A helical minibinder against a CheY-like receiver domain

The starting design was a 73-residue minibinder that laid two helices against a CheY-like receiver domain-containing protein from Owenweeksia hongkongensis. All structures and outcomes described here were computed, and the effects on binding, however reasonable they seem, have not been measured.

Target sequence: MNQGNSQHKLDVSEKLLILLVDDNDALNFLHKKLCAINLPDAEVISFENGRLALDYLNRNSKFLEKQEVLILLDIRMPVMDGWSFLKEIEGGGLSAQHSIVMLTSSTSKLDREKAMSYPFVMGYLEKPLRGFQLQELADAFNKVHRN

Starting design: LRRLRRRLERIIRALYRNLRRFLRLYQRAKAAPPGSREQRRTKRQIRRVKRTINRLFRRAAGVRAAIAEAEAQ

The two are predicted to dock like this:
Amino acid sequence: MNQGNSQHKLDVSEKLLILLVDDNDALNFLHKKLCAINLPDAEVISFENGRLALDYLNRNSKFLEKQEVLILLDIRMPVMDGWSFLKEIEGGGLSAQHSIVMLTSSTSKLDREKAMSYPFVMGYLEKPLRGFQLQELADAFNKVHRN
Amino acid sequence: LRRLRRRLERIIRALYRNLRRFLRLYQRAKAAPPGSREQRRTKRQIRRVKRTINRLFRRAAGVRAAIAEAEAQ
């Protein structure tokens, strides 16, 4: 339909795009490096709170319709926490486009059940990620989103 | 080609060792009293380990590119 007006969006991409939504700089560095080792073809962008991630998703919604997008979402963040982010995704009509996996320090069964009650939340993992978990996520994501 | 793959394997093992050290140092800095000498010292160690990780990553990328070129021949 309507195309973007920028040439640097020419690659509408078969690559997996991973959004790390977590305010922890050290863990973002660790997870970016783990992704680079285990998923070298994936692109990774980090956001230090839910508001920044949500703004990115809204601003780029047409471009992202053609992307395979996986969001790794922490619960506790300043400005906009993970719960508020999930509500905004649900209420804003973005839930059909994106897969979310919770990546959090919380081991609470209540938090797990609450997160998994959202149909677009595909998993719940304790941080920090290990390399094998990243490969398992990518494999599961490819099975769901491949033709 | 076999030599390049062995070199990549060694670099990746070093990357995992340094990522584990990075995580331990991060946890130590988090546990240290804010503004303490221990925290500042640990943060300096974290910066050094990050530089090592970044260097190893660049070397691994170079070796992967060499492997890909060799496989295309």
């Amino acid at each position: 339909m309507n195309q973007g007006n920028s040439q640097h969006k020419l690659d509408v991409s078969e690559k997996l795009l991973i959004l790390l939504v977590d305010d922890n700089d050290a863990l973002n560095f660790l997870h970016k490096k783990l992704c680079a080792i285990n998923l070298p073809d994936a692109e990774v962008i980090s956001f230090e709170n839910g508001r920044l991630a949500l703004d990115y998703l809204n601003r780029n919604s047409k471009f992202l319709e053609k992307q395979e997008v996986l969001i790794l979402l922490d619960i506790r963040m300043p400005v906009m926490d993970g719960w508020s982010f999930l509500k905004e995704i649900e209420g804003g009509g973005l839930s059909a486009q994106h897969s979310i996996v919770m990546l959090t320090s919380s081991t609470s069964k209540l938090d797990r059940e609450k997160a998994m009650s959202y149909p677009f939340v595909m998993g719940y993992l304790e941080k920090p990620l290990r390399g094998f978990q990243l490969q398992e996520l990518a494999d599961a994501f490819n099975k769901v989103h491949r033709n | 080609l076999r030599r390049l793959r062995r070199r990549l394997e060694r670099i990746i093992r070093a990357l995992y060792r340094n990522l584990r050290r990075f995580l331990r140092l991060y946890q130590r800095a988090k546990a240290a009293p804010p503004g303490s000498r221990e925290q500042r010292r640990t943060k300096r160690q974290i910066r050094r380990v990050k530089r090592t990780i970044n260097r190893l990553f660049r070397r691994a990328a170079g070796v992967r590119a060499a492997i890909a070129e060799a496989e295309a021949q």

The binder's first helix followed a largely nonpolar, helical stretch of the target. Binder L15 and Y16 lay against target I37, with Y16 also hydrogen-bonded to target N38. Binder L19 met target L30 and K33, and binder F22 rested on target A26, F29 and L30. Farther along, binder L23 reached the target's loop residue P128, while binder Y26 touched target A26 and hydrogen-bonded to target N24.

From the second helix, binder K50, I53 and N54 gathered around target F29. The latter two also engaged target K33, I53 by packing and N54 by a hydrogen bond, and binder F57 leaned on target A36. Each variant was compared with the incumbent, the best design up to that point.

1. Y26W, N54D and F57Y together gave a large predicted loss. The variant could not be placed reliably on the target, so its contacts were unknown. The edits enlarged the ring beside target N24 and A26, charged the hydrogen-bond partner of target K33, and added a hydroxyl near target A36. No single edit could be blamed, and the starting design remained the incumbent.

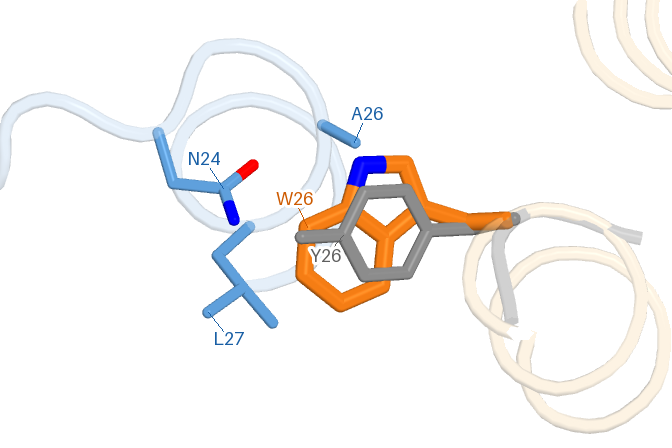
Y26W beside target N24, A26 and L27, with the old side chain in gray, the new one in orange and the target's residues in blue. Each close-up shows one of several predicted models, with close polar atoms joined by dashes; the text counts only contacts that most of the models share.

2. With L15M, F22Y and Y26L, the variant scored above the incumbent, and all three edits were carried forward. Binder M15 kept the contact with target I37. Binder Y22 still lay across target A26, F29 and L30, and its hydroxyl allowed a new hydrogen bond to the backbone of A26. Binder L26 gave up the interactions with target N24 but stayed against target A26, while the unchanged binder Y16 gained a contact with target L34. The backbone bond was a plausible benefit, although the credit belonged to the set.

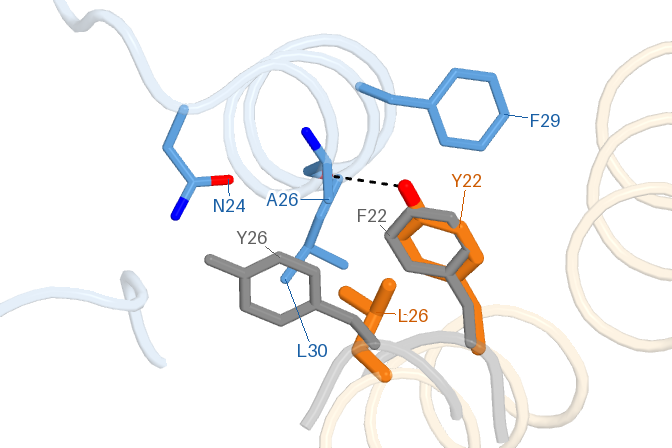
F22Y and Y26L with target N24, A26, F29 and L30.

3. L23Y was favored by the calculation and joined the incumbent. The leucine in the first helix had reached only target P128, whereas the tyrosine also touched target L27 and L30. The longer, flat side chain appeared to span the nonpolar surface between the target's helix and loop, which may have accounted for the gain in this setting.

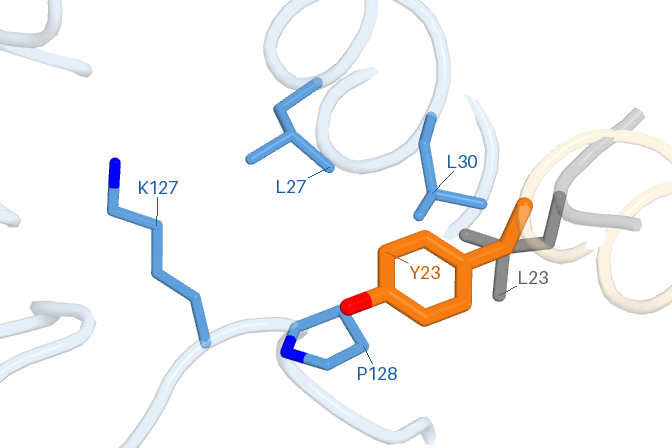
L23Y among target L27, L30, K127 and P128.

4. V49I left the prediction essentially unchanged and was not kept. Neither valine nor isoleucine at this position in the second helix made lasting contact with the target, so the extra carbon presumably had nothing to add to the interface.

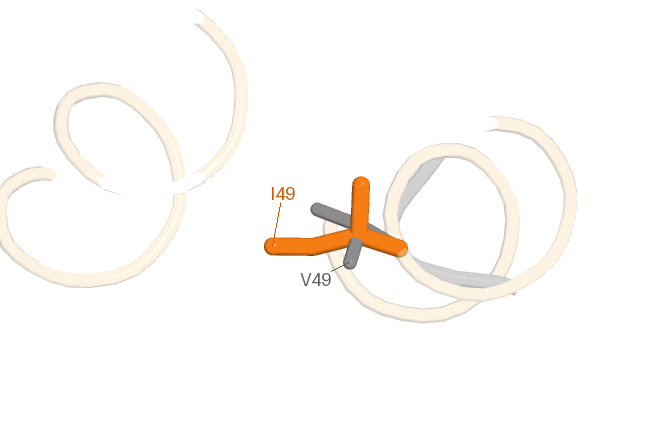
V49I, with no target residue near enough to be drawn.

5. F57D brought a predicted gain, and the variant became the incumbent. The phenylalanine had by then been lying against target K33, A36 and I37. Aspartate let go of A36 and I37 but stayed against K33 and formed a salt bridge with it. Farther along the second helix, binder R64 acquired a hydrogen bond to the backbone of target I37 and a contact with target P40. Pairing the lysine's charge, together with this new hold, seemed to outweigh the lost aromatic packing.

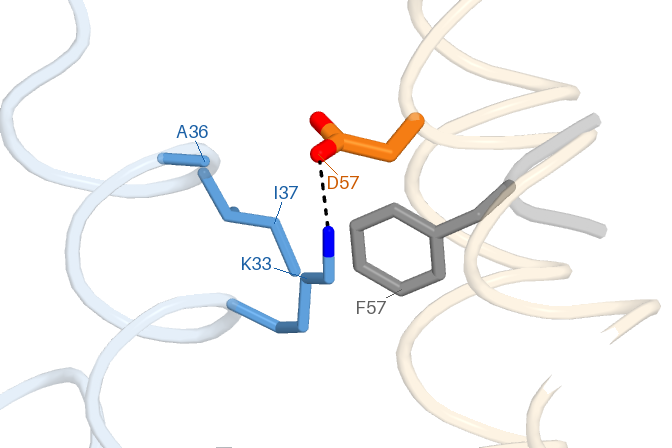
F57D near target K33, A36 and I37.

6. R20D scored level with the incumbent, which was retained. Although the edit reversed a charge in the first helix, neither side chain engaged the target in any steady way. An acid evidently offered little where it had no partner across the interface.

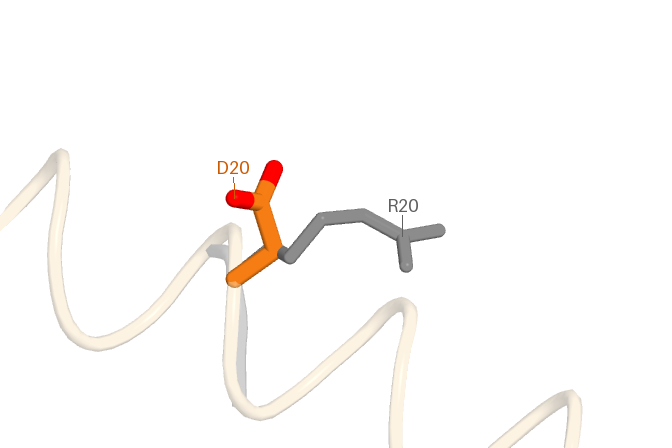
R20D, with no target residue within drawing range.

7. R64F was strongly disfavored by the calculation and was dropped. The arginine had hydrogen-bonded to the backbone of target I37 and rested against P40, in the loop beyond the target's helix. No trustworthy model of the new complex emerged. A phenyl ring could in principle lie on a proline, but it has no hydrogen-bond donor, so the missing backbone bond was a likely cause.

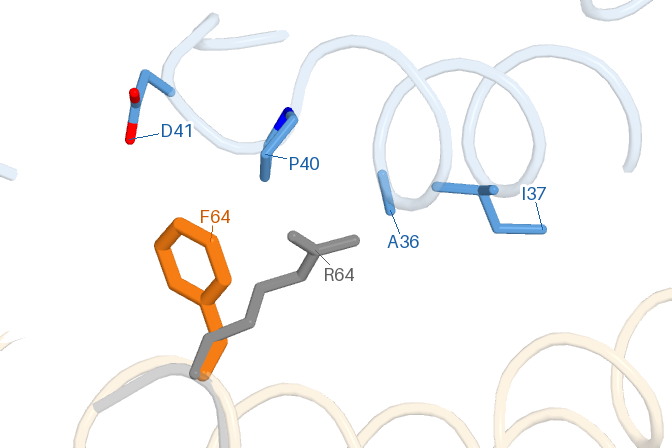
R64F, overlaid on the incumbent's pose, near target A36, I37, P40 and D41.

8. The combination of L19Y, I53L and R64F scored far below the incumbent, which stood. Binder L19 had contacted target L30 and K33, and binder I53 had contacted target F29 and K33; what their replacements did could not be read from so uncertain a complex. Since R64F had caused a large predicted loss by itself, the result said little about the other two edits.

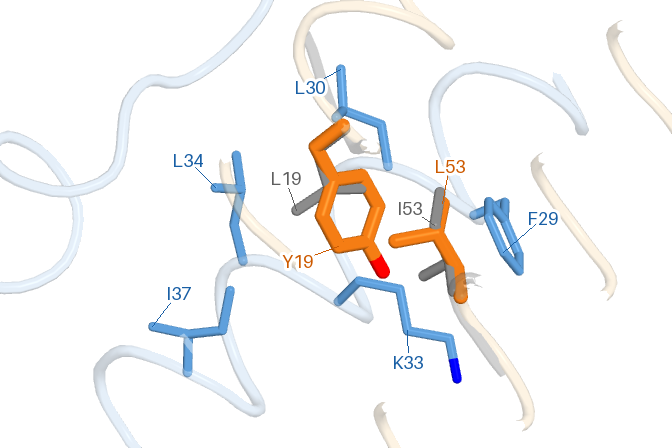
L19Y and I53L, overlaid on the incumbent's pose, with target F29, L30, K33, L34 and I37.

9. For R64M the calculation returned a large loss, and the arginine stayed. Methionine is long and flexible and might have preserved the contact with target P40, but its side chain cannot donate a hydrogen bond to the backbone of target I37. The binder again lacked a dependable placement. Taken with R64F, this suggested that the position needed arginine's polar, charged tip as well as its reach.

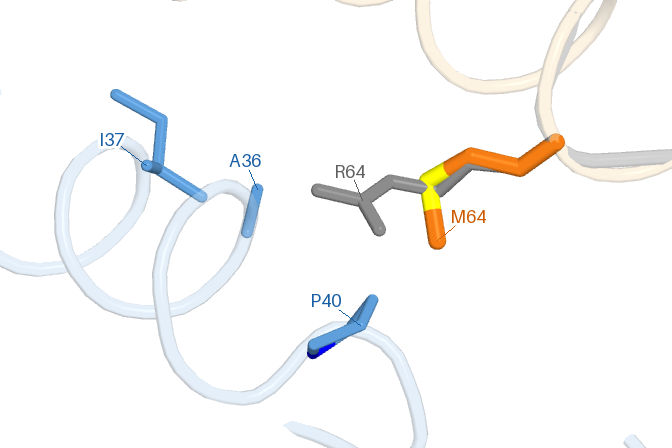
R64M, overlaid on the incumbent's pose, near target A36, I37 and P40.

10. Y23L, a return to the original residue, was neither favored nor disfavored, and the tyrosine was retained. In the incumbent, binder Y23 touched target L27 and P128, while the restored leucine touched target L30 instead. The earlier advantage of tyrosine therefore did not reappear in a design carrying D57. The contacts did not explain why, though the newer interactions of the second helix may have made this position matter less.

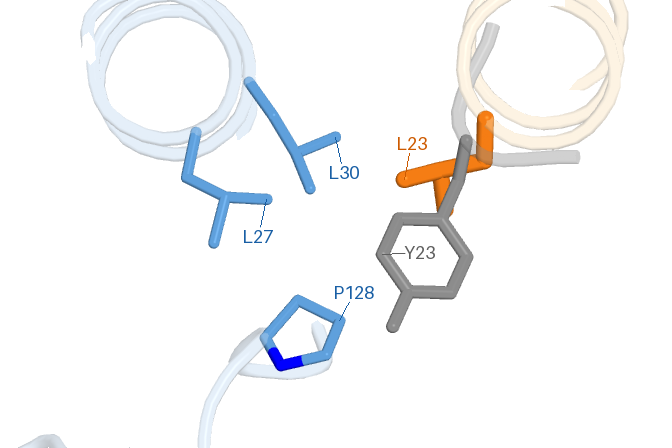
Y23L with target L27, L30 and P128.

11. L19R, Y22I and L26A, made together, were heavily disfavored and were discarded. The edits put a positive charge where leucine had met target L30 and K33, removed the ring and hydroxyl that engaged target A26, F29 and L30, and shortened the side chain resting on target A26. Any of these could have weakened the first helix's hold, but the binding mode was unresolved and their effects could not be separated.

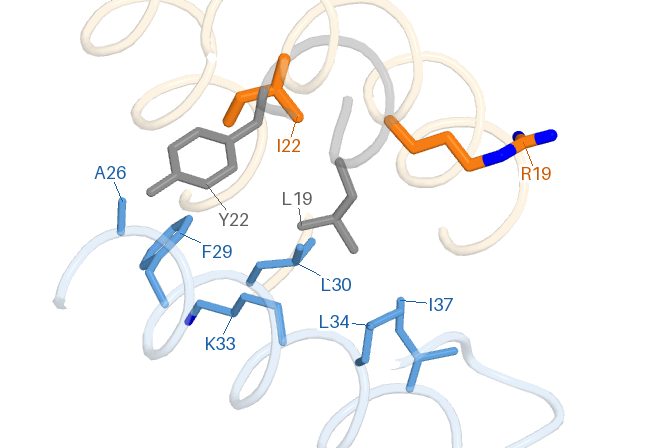
L19R and Y22I, overlaid on the incumbent's pose, with target A26, F29, L30, K33, L34 and I37.

12. I53W produced a steep predicted loss, leaving the incumbent in place. The isoleucine of the second helix had fitted against target F29 and K33, both of which also met other binder side chains. The variant found no convincing position on the target. The much larger indole probably could not be accommodated in such a crowded part of the interface.

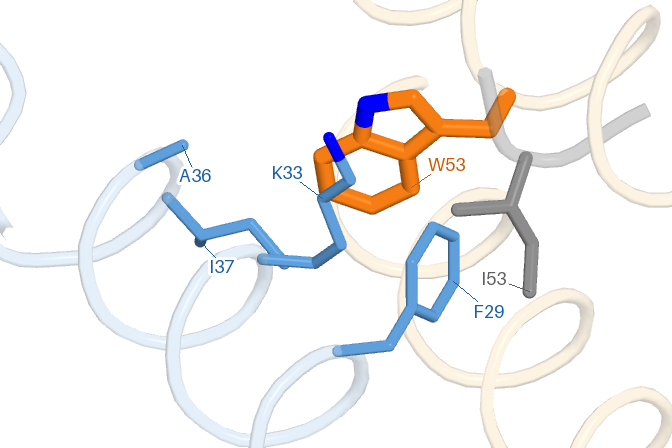
I53W near target F29, K33, A36 and I37.

13. Y22K fell far below the incumbent in the calculation and was rejected. The tyrosine had covered target A26, F29 and L30 while bonding to the backbone of A26. Lysine can also donate hydrogen bonds, but it would bring a charge and a narrow chain to a patch apparently suited to a broad ring. This remained an inference, since the variant's placement was unreliable.

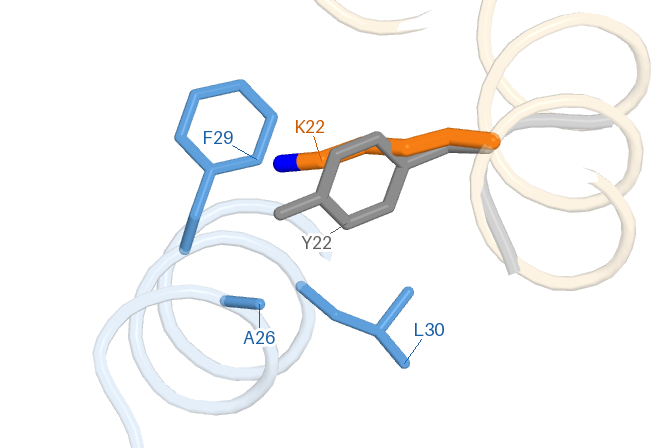
Y22K, overlaid on the incumbent's pose, with target A26, F29 and L30.

14. Y23W made no appreciable difference to the prediction and was not adopted. Tryptophan kept the tyrosine's contacts with target L27 and P128 and added target L30. This site thus appeared to have room for a larger ring, but covering more of the target brought no computed benefit.

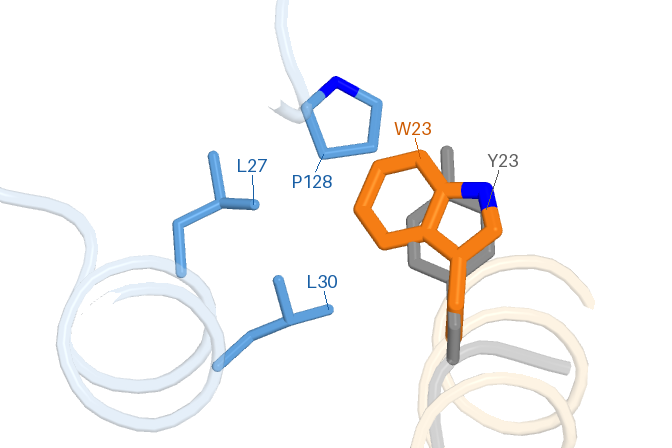
Y23W against target L27, L30 and P128.

15. With L26I, the variant scored about the same as the incumbent, so leucine stayed. Both side chains lay against target A26 at the edge of the interface. The contact seemed indifferent to where a nonpolar side chain of this size branched.

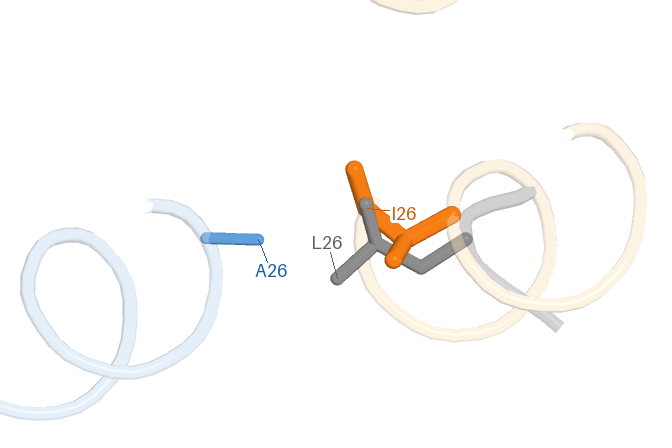
L26I beside target A26.

16. K50F led to a large predicted loss and was set aside. The lysine in the second helix had lain against target F29, presumably through its hydrocarbon stem. A second aromatic ring might have been expected to suit that neighbor, yet no reliable complex was obtained. The known contact did not explain the result; the ring's rigid bulk and the lost charge were both possible causes.

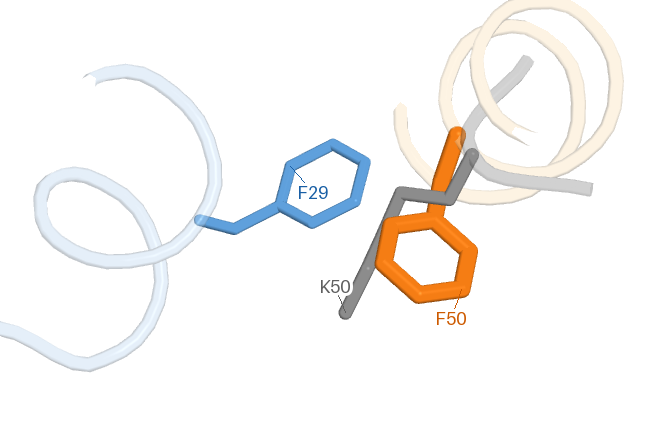
K50F beside target F29.

The best design overall was the one reached in variant 5, carrying L15M, F22Y, L23Y, Y26L and F57D. It scored far above the starting design, and its interface was predicted with confidence.

Final design: LRRLRRRLERIIRAMYRNLRRYYRLLQRAKAAPPGSREQRRTKRQIRRVKRTINRLDRRAAGVRAAIAEAEAQ

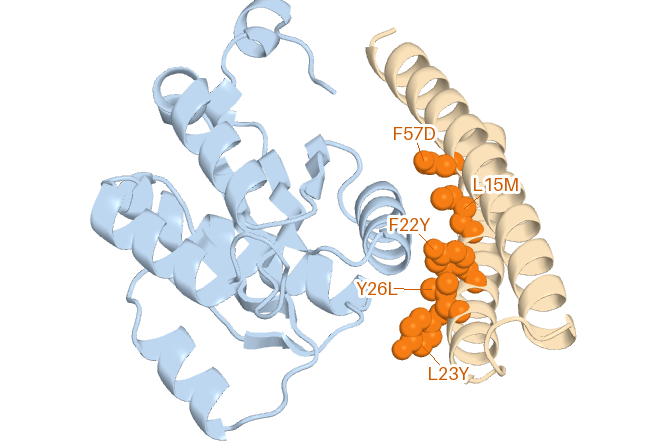
The whole final complex, with the target in pale blue, the binder in pale orange and the side chains that differ from the start as orange spheres.

Against this target, the predictions favored a nonpolar core supported by well-placed polar groups. On the binder's first helix, M15, Y16 and L19 covered the target surface from L30 to I37, with Y16 bonded to target N38, though none was edited alone. Binder position 22 was best served by tyrosine, whose ring lay on target A26, F29 and L30 and whose hydroxyl could reach the backbone. Position 23 ultimately accepted leucine, tyrosine or tryptophan, and position 26 accepted leucine or isoleucine.

On the second helix, the predictions favored keeping binder K50, I53 and N54 around target F29, an aspartate at 57 to pair with target K33, and an arginine at 64 to bond to the backbone of target I37. They argued against lysine at binder position 22, large rings at 50 or 53, and nonpolar replacements at 64, and they offered no reward for the edits at 20 and 49, which made no steady contact with the target.